# A nanobody against a Dyella DUF2188 protein

## The starting interface

We begin with a nanobody docked against a DUF2188 domain-containing protein from an unclassified Dyella.

Target sequence: MLIIDIPFAPDRGAHWTIAIGRERRRSFASRQDAIQFAADEAERIQRIENRSVVINIEGADGLWRPFRTSLESIT

Starting nanobody: QVQLQESGGGLVQAGGSLRLSCAASGGIYSISGMAWFRQAPGKAREFAAGINVIDDKTDYEDSVKGRFTISRDNAKNTMYLQMNSLKPEDTAVYYCAARSLLTLKVLRTPSDYDYWGKGTQVTVSS

A model of the two together, with the target as the first chain:
Amino acid sequence: MLIIDIPFAPDRGAHWTIAIGRERRRSFASRQDAIQFAADEAERIQRIENRSVVINIEGADGLWRPFRTSLESIT
Amino acid sequence: QVQLQESGGGLVQAGGSLRLSCAASGGIYSISGMAWFRQAPGKAREFAAGINVIDDKTDYEDSVKGRFTISRDNAKNTMYLQMNSLKPEDTAVYYCAARSLLTLKVLRTPSDYDYWGKGTQVTVSS
């Protein structure tokens, strides 16, 4: 299972940096762009790599909320 | 599969208040937004109020602003609609809706929503 964390506040460089696994990092000029990329990448990873992905997003209240794509085909 | 169950509808006199609830179950980690839509007799289903699960950002249709308040209890996976100063024109079936599309926006179109409750009747008498 792969986890992508998206913080509420930007880093010191005024960018949102997310990690995809241990080896890939991407930076975005807006939180919305980071969220959109994470959603698109999660769908790609699930379809192409057959890996589950959870996107954890920190809200304005400081609470982290998990989101899953709808491509859960296993039971 | 996400399931949505509305409650709290009923008959109330003009000027009165009602609180609607929408409980979500099944697949709830795929829900990123929720909304109330309403359908008056002879009319199309229209947006009333919506909330973003990510930041709890809200939006309202103009005719309900200041009278209706949408809120959520994240621990219970339940959305509420507090309806105050009710008018006969608020009479409608109220539907709870949920969407999986991950966005910071509050979406207003029925086709943006993937899951729907069966609706609860609200009737406001004069």

Every structure here is computed, and every verdict on binding comes from a prediction rather than a measurement. Numbering runs sequentially along each chain, with no antibody scheme.

The nanobody's three binding loops gather around the target's Phe67, on a strand. Ser32 in CDR1, Val53 and Ile54 in CDR2, and Leu102 in CDR3 all lean on it. The binder's Tyr29 rests on target Pro66 and forms a backbone hydrogen bond with target Arg68. On a nearby target helix, Arg31 makes a salt bridge with binder Asp55, while Gln32 and Ile35 meet binder Leu104.

Each variant adds mutations to the reference, the best nanobody so far, and is compared with it.

## Around the target's Phe67

S32G/D56G, in CDR1 and CDR2, comes out behind in the prediction. Binder Ser32 lies against target Phe67, and binder Asp56 sits near the like-charged target Asp61. With two glycines, the model finds no convincing placement. Any relief from repulsion may be outweighed by lost contact or looser loops.

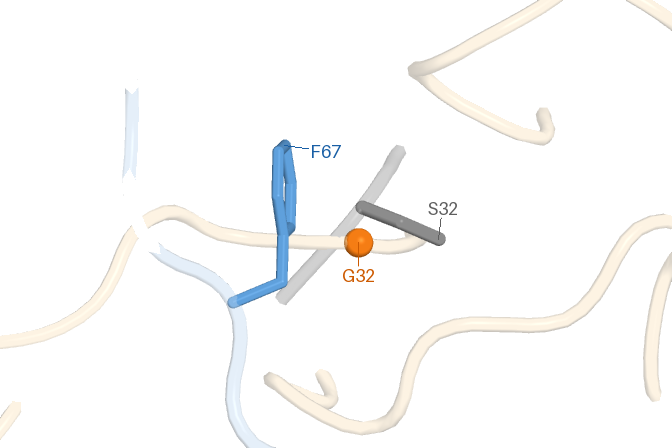
S32G beside target Phe67, with the old side chain in gray, the new one in orange and target residues in blue. Here and below, any dashes link polar atoms that lie close in one sampled model; the discussion ignores those that don't recur across predictions.

S32K, on its own, brings a large predicted loss. The serine's contact with target Phe67 gives way to an uncertain pose, suggesting that a long, charged side chain is a poor fit here.

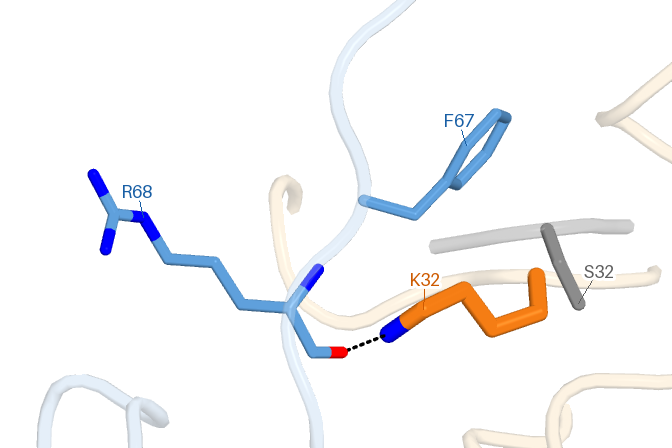
S32K with target Phe67 and Arg68.

With V53Y in CDR2, predicted binding is essentially unchanged. Valine sits against target Phe67, whereas tyrosine only grazes it and Arg65. The larger ring seems to add little, and the starting design remains the reference.

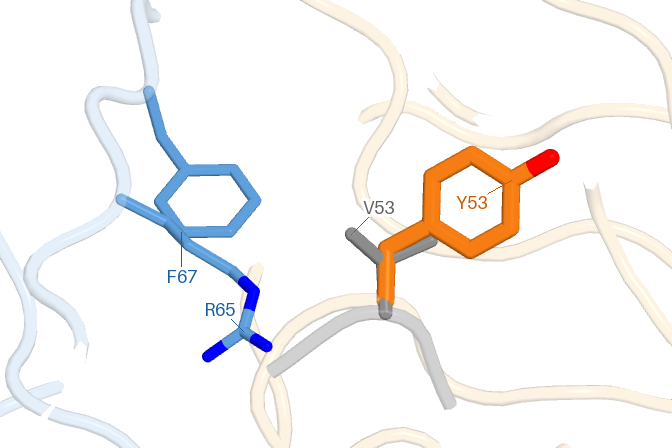
V53Y with target Arg65 and Phe67.

## The target helix

D55L/T103R, in CDR2 and CDR3, is more likely to bind, by the model, and becomes the reference. Binder residue 55 trades its salt bridge with target Arg31 for contact with target Gln32. Thr103 only brushes that glutamine, and Arg103 has no steady partner.

The whole pose shifts. Binder Tyr29 gains target Val54 and Phe67 but loses its hydrogen bond to Arg68, and binder Ser30 gains Arg65. Binder Val53 leaves Phe67, and Leu104 leaves target Gln32. The new seating may explain the gain, though we cannot credit either mutation alone.

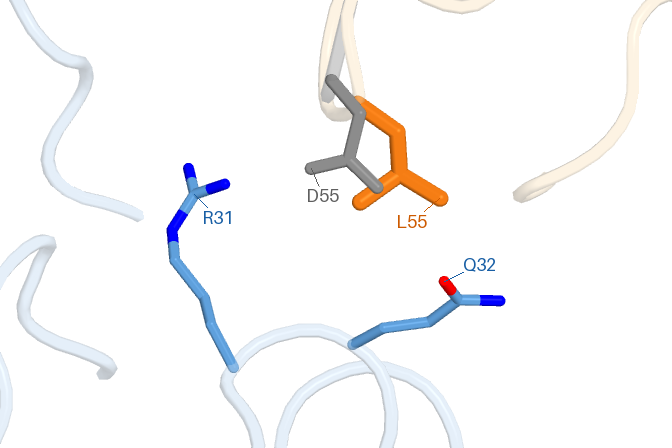
D55L with target Arg31 and Gln32, the earlier binder laid onto the variant's pose.

## CDR1 and CDR3 along the strand, loop and helix

Predicted binding is reduced for S30Y/L101G. In CDR1, Tyr30 keeps the serine's contacts with target Arg65 and Phe67 and its backbone bond to Pro66. In CDR3, Leu101 covers the target loop from Arg68 to Leu71, which glycine merely skims, and binder Leu102 loses target Thr69. Stripping away the leucine's nonpolar surface is the likelier cause.

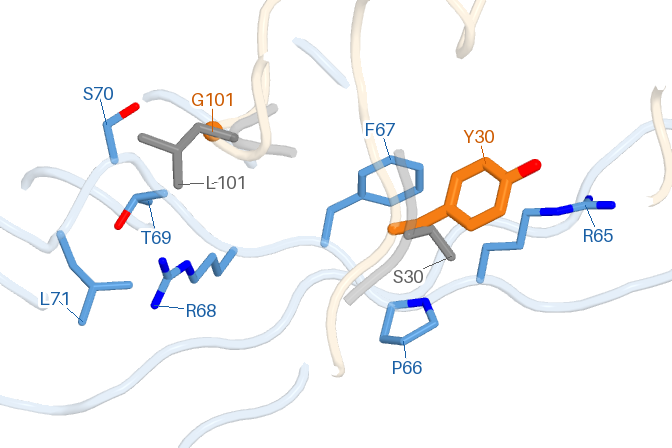
S30Y/L101G along the target from Arg65 to Leu71.

S32Y/L104W falls far behind in the prediction. In the reference, binder Ser32 meets target Phe67, and Leu104 in CDR3 meets Ile35 and Gln36 on the target helix. The variant cannot be placed reliably, perhaps because one or both aromatic rings crowd the interface.

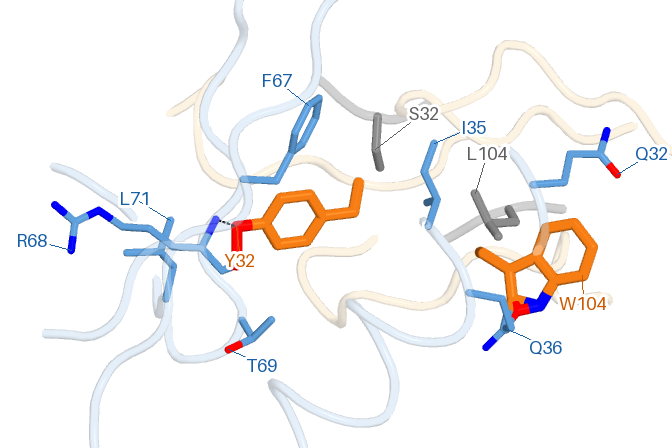
S32Y/L104W with target residues including Ile35, Gln36 and Phe67.

I28V/S32V, both in CDR1, is also much less likely to bind, by the model. Binder Ile28 has only a glancing contact with target Pro66, so suspicion falls on replacing Ser32 beside Phe67. Even a small branched side chain may be unwelcome there, but the pose is too uncertain to tell.

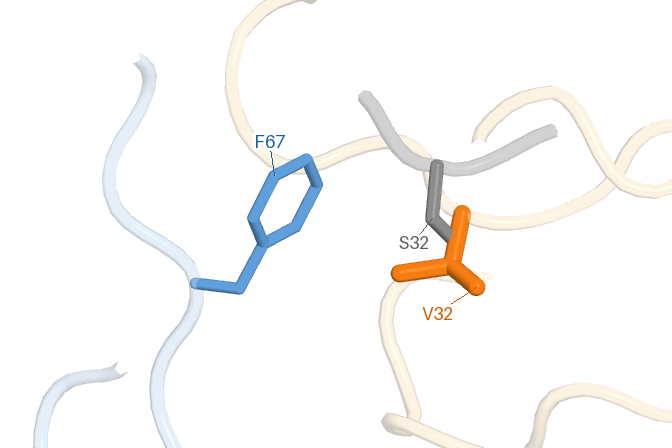
S32V next to target Phe67.

For I54P/L102V, we see a large predicted loss. In CDR2, proline preserves the isoleucine's backbone bond to target Arg31 and its contacts with Ile57 and Phe67. In CDR3, Leu102 reaches target Ile35, Ala39, Ile55, Phe67 and Thr69. Valine retains only Phe67 and the backbone bond to Arg68, and binder Tyr29 loses Phe67 too. Valine is probably too short for this largely hydrophobic pocket, although proline could also contribute.

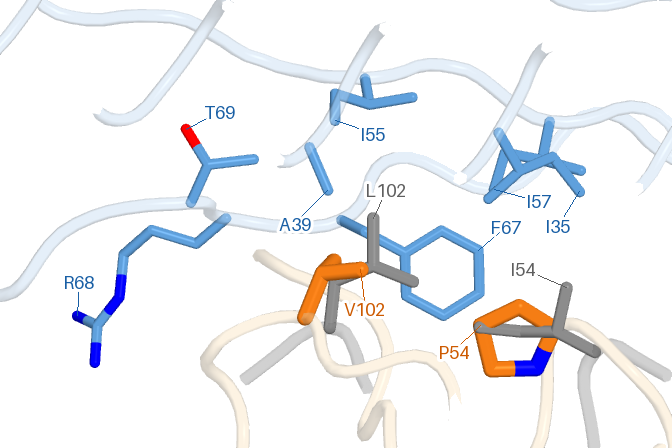
I54P/L102V with target residues including Ile35, Ala39, Ile55, Ile57 and Phe67.

S30K/S100N, in CDR1 and CDR3, sharply reduces predicted binding. Binder Ser30 lies along the target strand from Arg65 to Phe67, while Ser100 lightly touches Phe67 and Arg68. No dependable pose emerges for the variant. Lysine near Arg65 could be repelled, but that is conjecture.

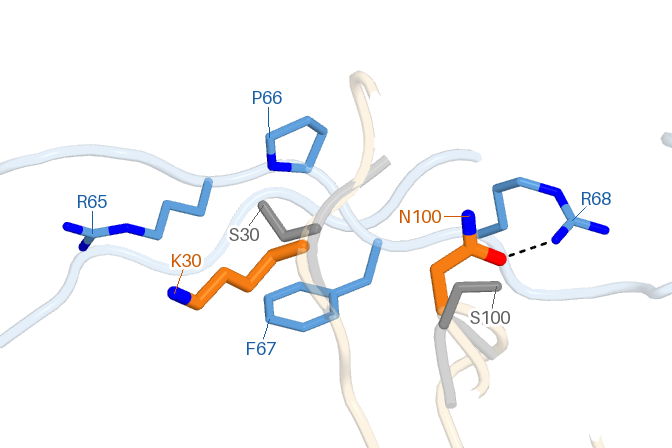
S30K/S100N with target Arg65, Pro66, Phe67 and Arg68.

## CDR1 and the contacts flanking it

Y29L/G33L/K57R comes out ahead in the prediction and takes over as the reference. In CDR1, Leu29 gives up the tyrosine's contacts with target Val54, Pro66, Phe67 and Arg68, and residue 33 has no steady target contact before or after. In CDR2, Arg57 hydrogen-bonds to target Gln32, which the lysine only brushes. Arginine's hydrogen-bond donors suit the glutamine's amide and may help, but the contacts alone do not fully explain the gain.

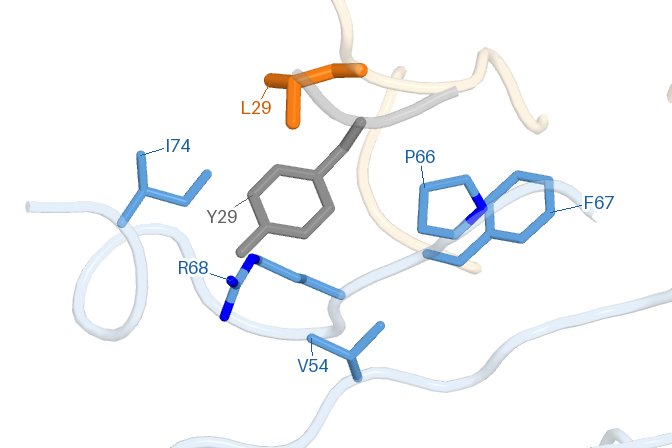
Y29L with target Val54, Pro66, Phe67, Arg68 and Ile74.

I31Q/S32D/L102Q gives a steep predicted loss. The binder's Ile31 and Ser32 in CDR1 touch target Phe67, the former only lightly, and Leu102 fills the pocket beside it. The model cannot settle on a pose for the variant. Burying polar or charged groups against this greasy surface would plausibly be costly.

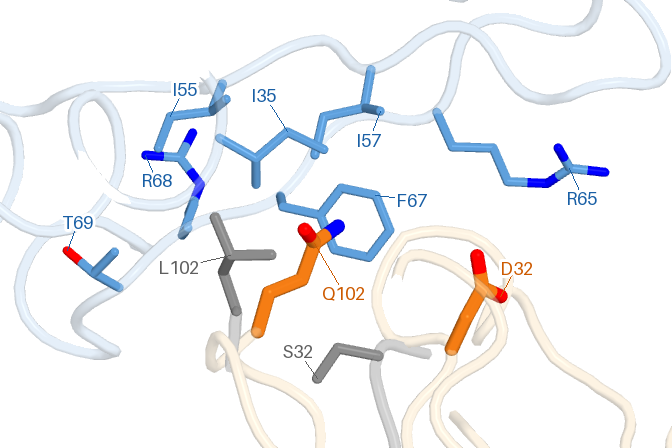
S32D and L102Q near target Ile35, Ile55 and Phe67, with the variant laid onto the reference pose.

With L55D/R57S in CDR2, predicted binding is reduced. Both binder positions loosen their hold on target Gln32: aspartate only grazes it, and serine loses the arginine's hydrogen bond. The original salt bridge to target Arg31 does not return. This pose appears to favor side chains that reach the glutamine.

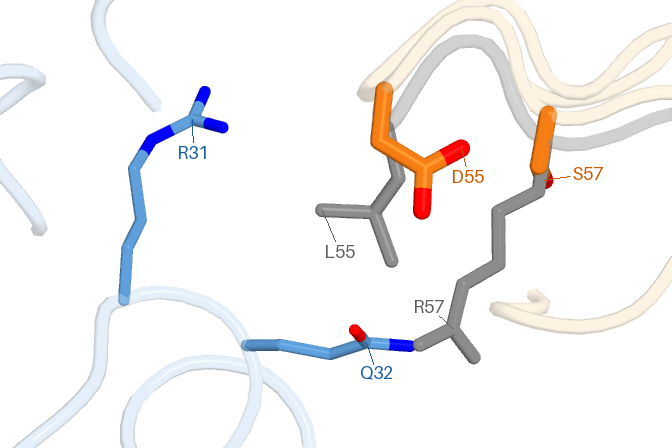
L55D/R57S with target Arg31 and Gln32.

## The strand edge and the loop beyond

S30G alone, in CDR1, improves predicted binding and gives us a new reference. The serine touches target Arg65 and Phe67 and hydrogen-bonds to the backbone of Pro66. Glycine drops those side-chain contacts and bonds to Pro66 backbone to backbone, while binder Leu29 gains contact with that proline. Having no side chain may let the loop settle more comfortably against the strand.

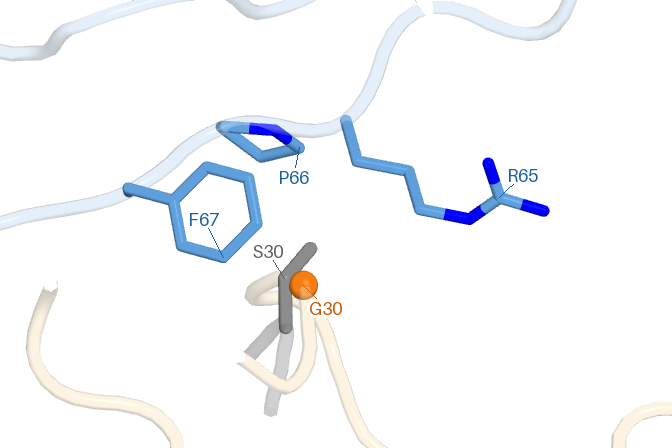
S30G with target Arg65, Pro66 and Phe67.

G30L/L101D lands far behind in the prediction. Binder Leu30 touches target Phe67 but lacks the backbone bond to Pro66. Asp101 abandons the leucine's contacts with target Arg68, Ser70 and Leu71. The pose shifts, binder Leu29 loses Pro66 and Arg68, and Leu102 loses its backbone bond to Arg68. Added bulk in CDR1 and charge in CDR3 could each unseat the binder.

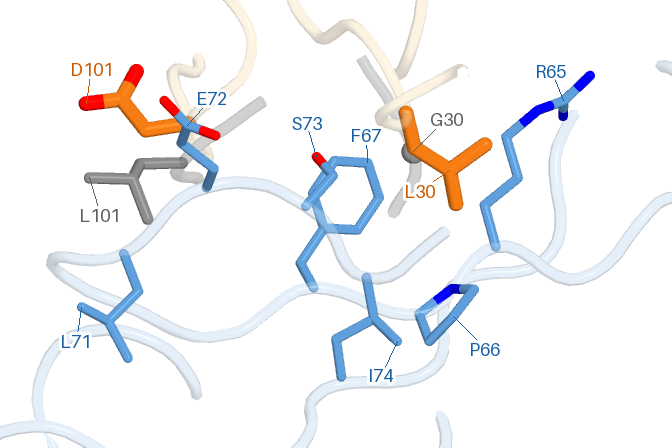
G30L/L101D with target residues including Pro66, Phe67 and Leu71.

L29W/G30R/L101R is far less likely to bind, by the model, despite broader contact. Binder Trp29 adds target Val54 and Phe67, and Arg101 adds target Thr69. Binder Ser100 gains target Arg68, and Leu102 gains Ile55 and Ile57. However, binder Arg30, while keeping the Pro66 bond, presses near the like-charged target Arg65. Binder Ile54 also loses its bond to target Arg31 and its contact with Ile57. Repulsion and a disturbed CDR2 may outweigh the additions.

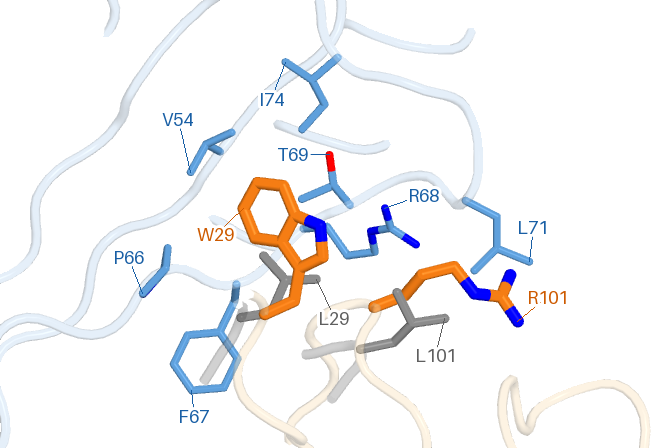
L29W and L101R with target residues including Val54, Phe67, Arg68 and Leu71.

L29Y/L101W yields a predicted loss. Binder Tyr29 adds target Phe67 to the leucine's Pro66 and Arg68. Trp101 keeps target Arg68 and Ser70 but trades Leu71 for Thr69. Losing the hydrophobic leucine pairing may matter, though these contacts do not settle the cause.

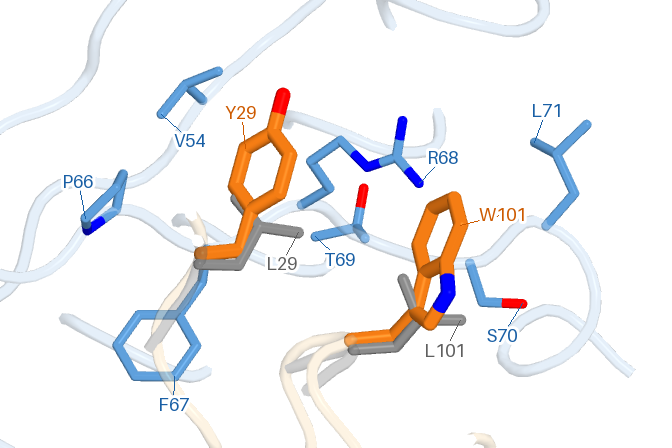
L29Y/L101W with target Val54 and the stretch from Pro66 to Leu71.

## What this target wants

The best design overall is the S30G variant, carrying Y29L/S30G/G33L/D55L/K57R/T103R. It comes out far ahead of the start in the prediction, with a confidently modelled interface.

Final nanobody: QVQLQESGGGLVQAGGSLRLSCAASGGILGISLMAWFRQAPGKAREFAAGINVILDRTDYEDSVKGRFTISRDNAKNTMYLQMNSLKPEDTAVYYCAARSLLRLKVLRTPSDYDYWGKGTQVTVSS

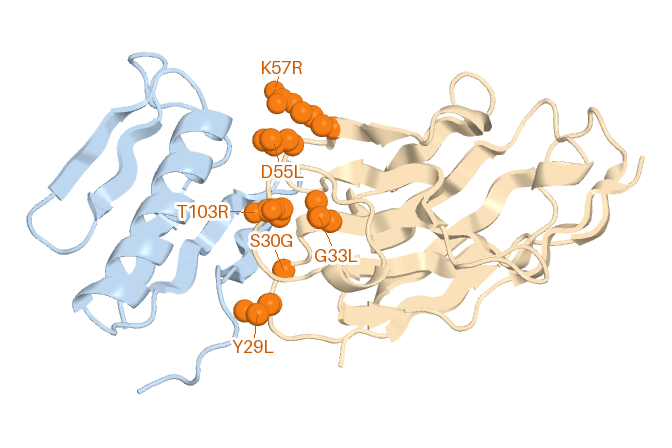
The final complex, with the target in pale blue, the binder in pale orange and side chains that differ from the start as orange spheres.

The predictions favor a hydrophobic grip around target Phe67. Binder Leu102 reaches between that ring and target Ile35 and Ala39, while binder Ile54 covers target Ile57 and Phe67. Leucines at binder positions 29, 101 and 104 extend the grip to target Pro66, Leu71 and Ile35, respectively.

Backbone hydrogen bonds hold this arrangement, from binder Gly30, Ile54 and Leu102 to target Pro66, Arg31 and Arg68, in that order. The model prefers glycine at binder position 30 and serine at 32, where every variant with a replacement loses its reliable pose. Against target Gln32, it favors the binder's nonpolar Leu55 together with the long hydrogen-bond donor Arg57.

The predictions argue against bulk at binder position 32, positive charge beside target Arg65, and shorter or more polar residues at binder positions 101 and 102. Most of these lessons come from combined mutations, so they remain inferences. Larger side chains that simply touch more of the target bring no dependable predicted gain.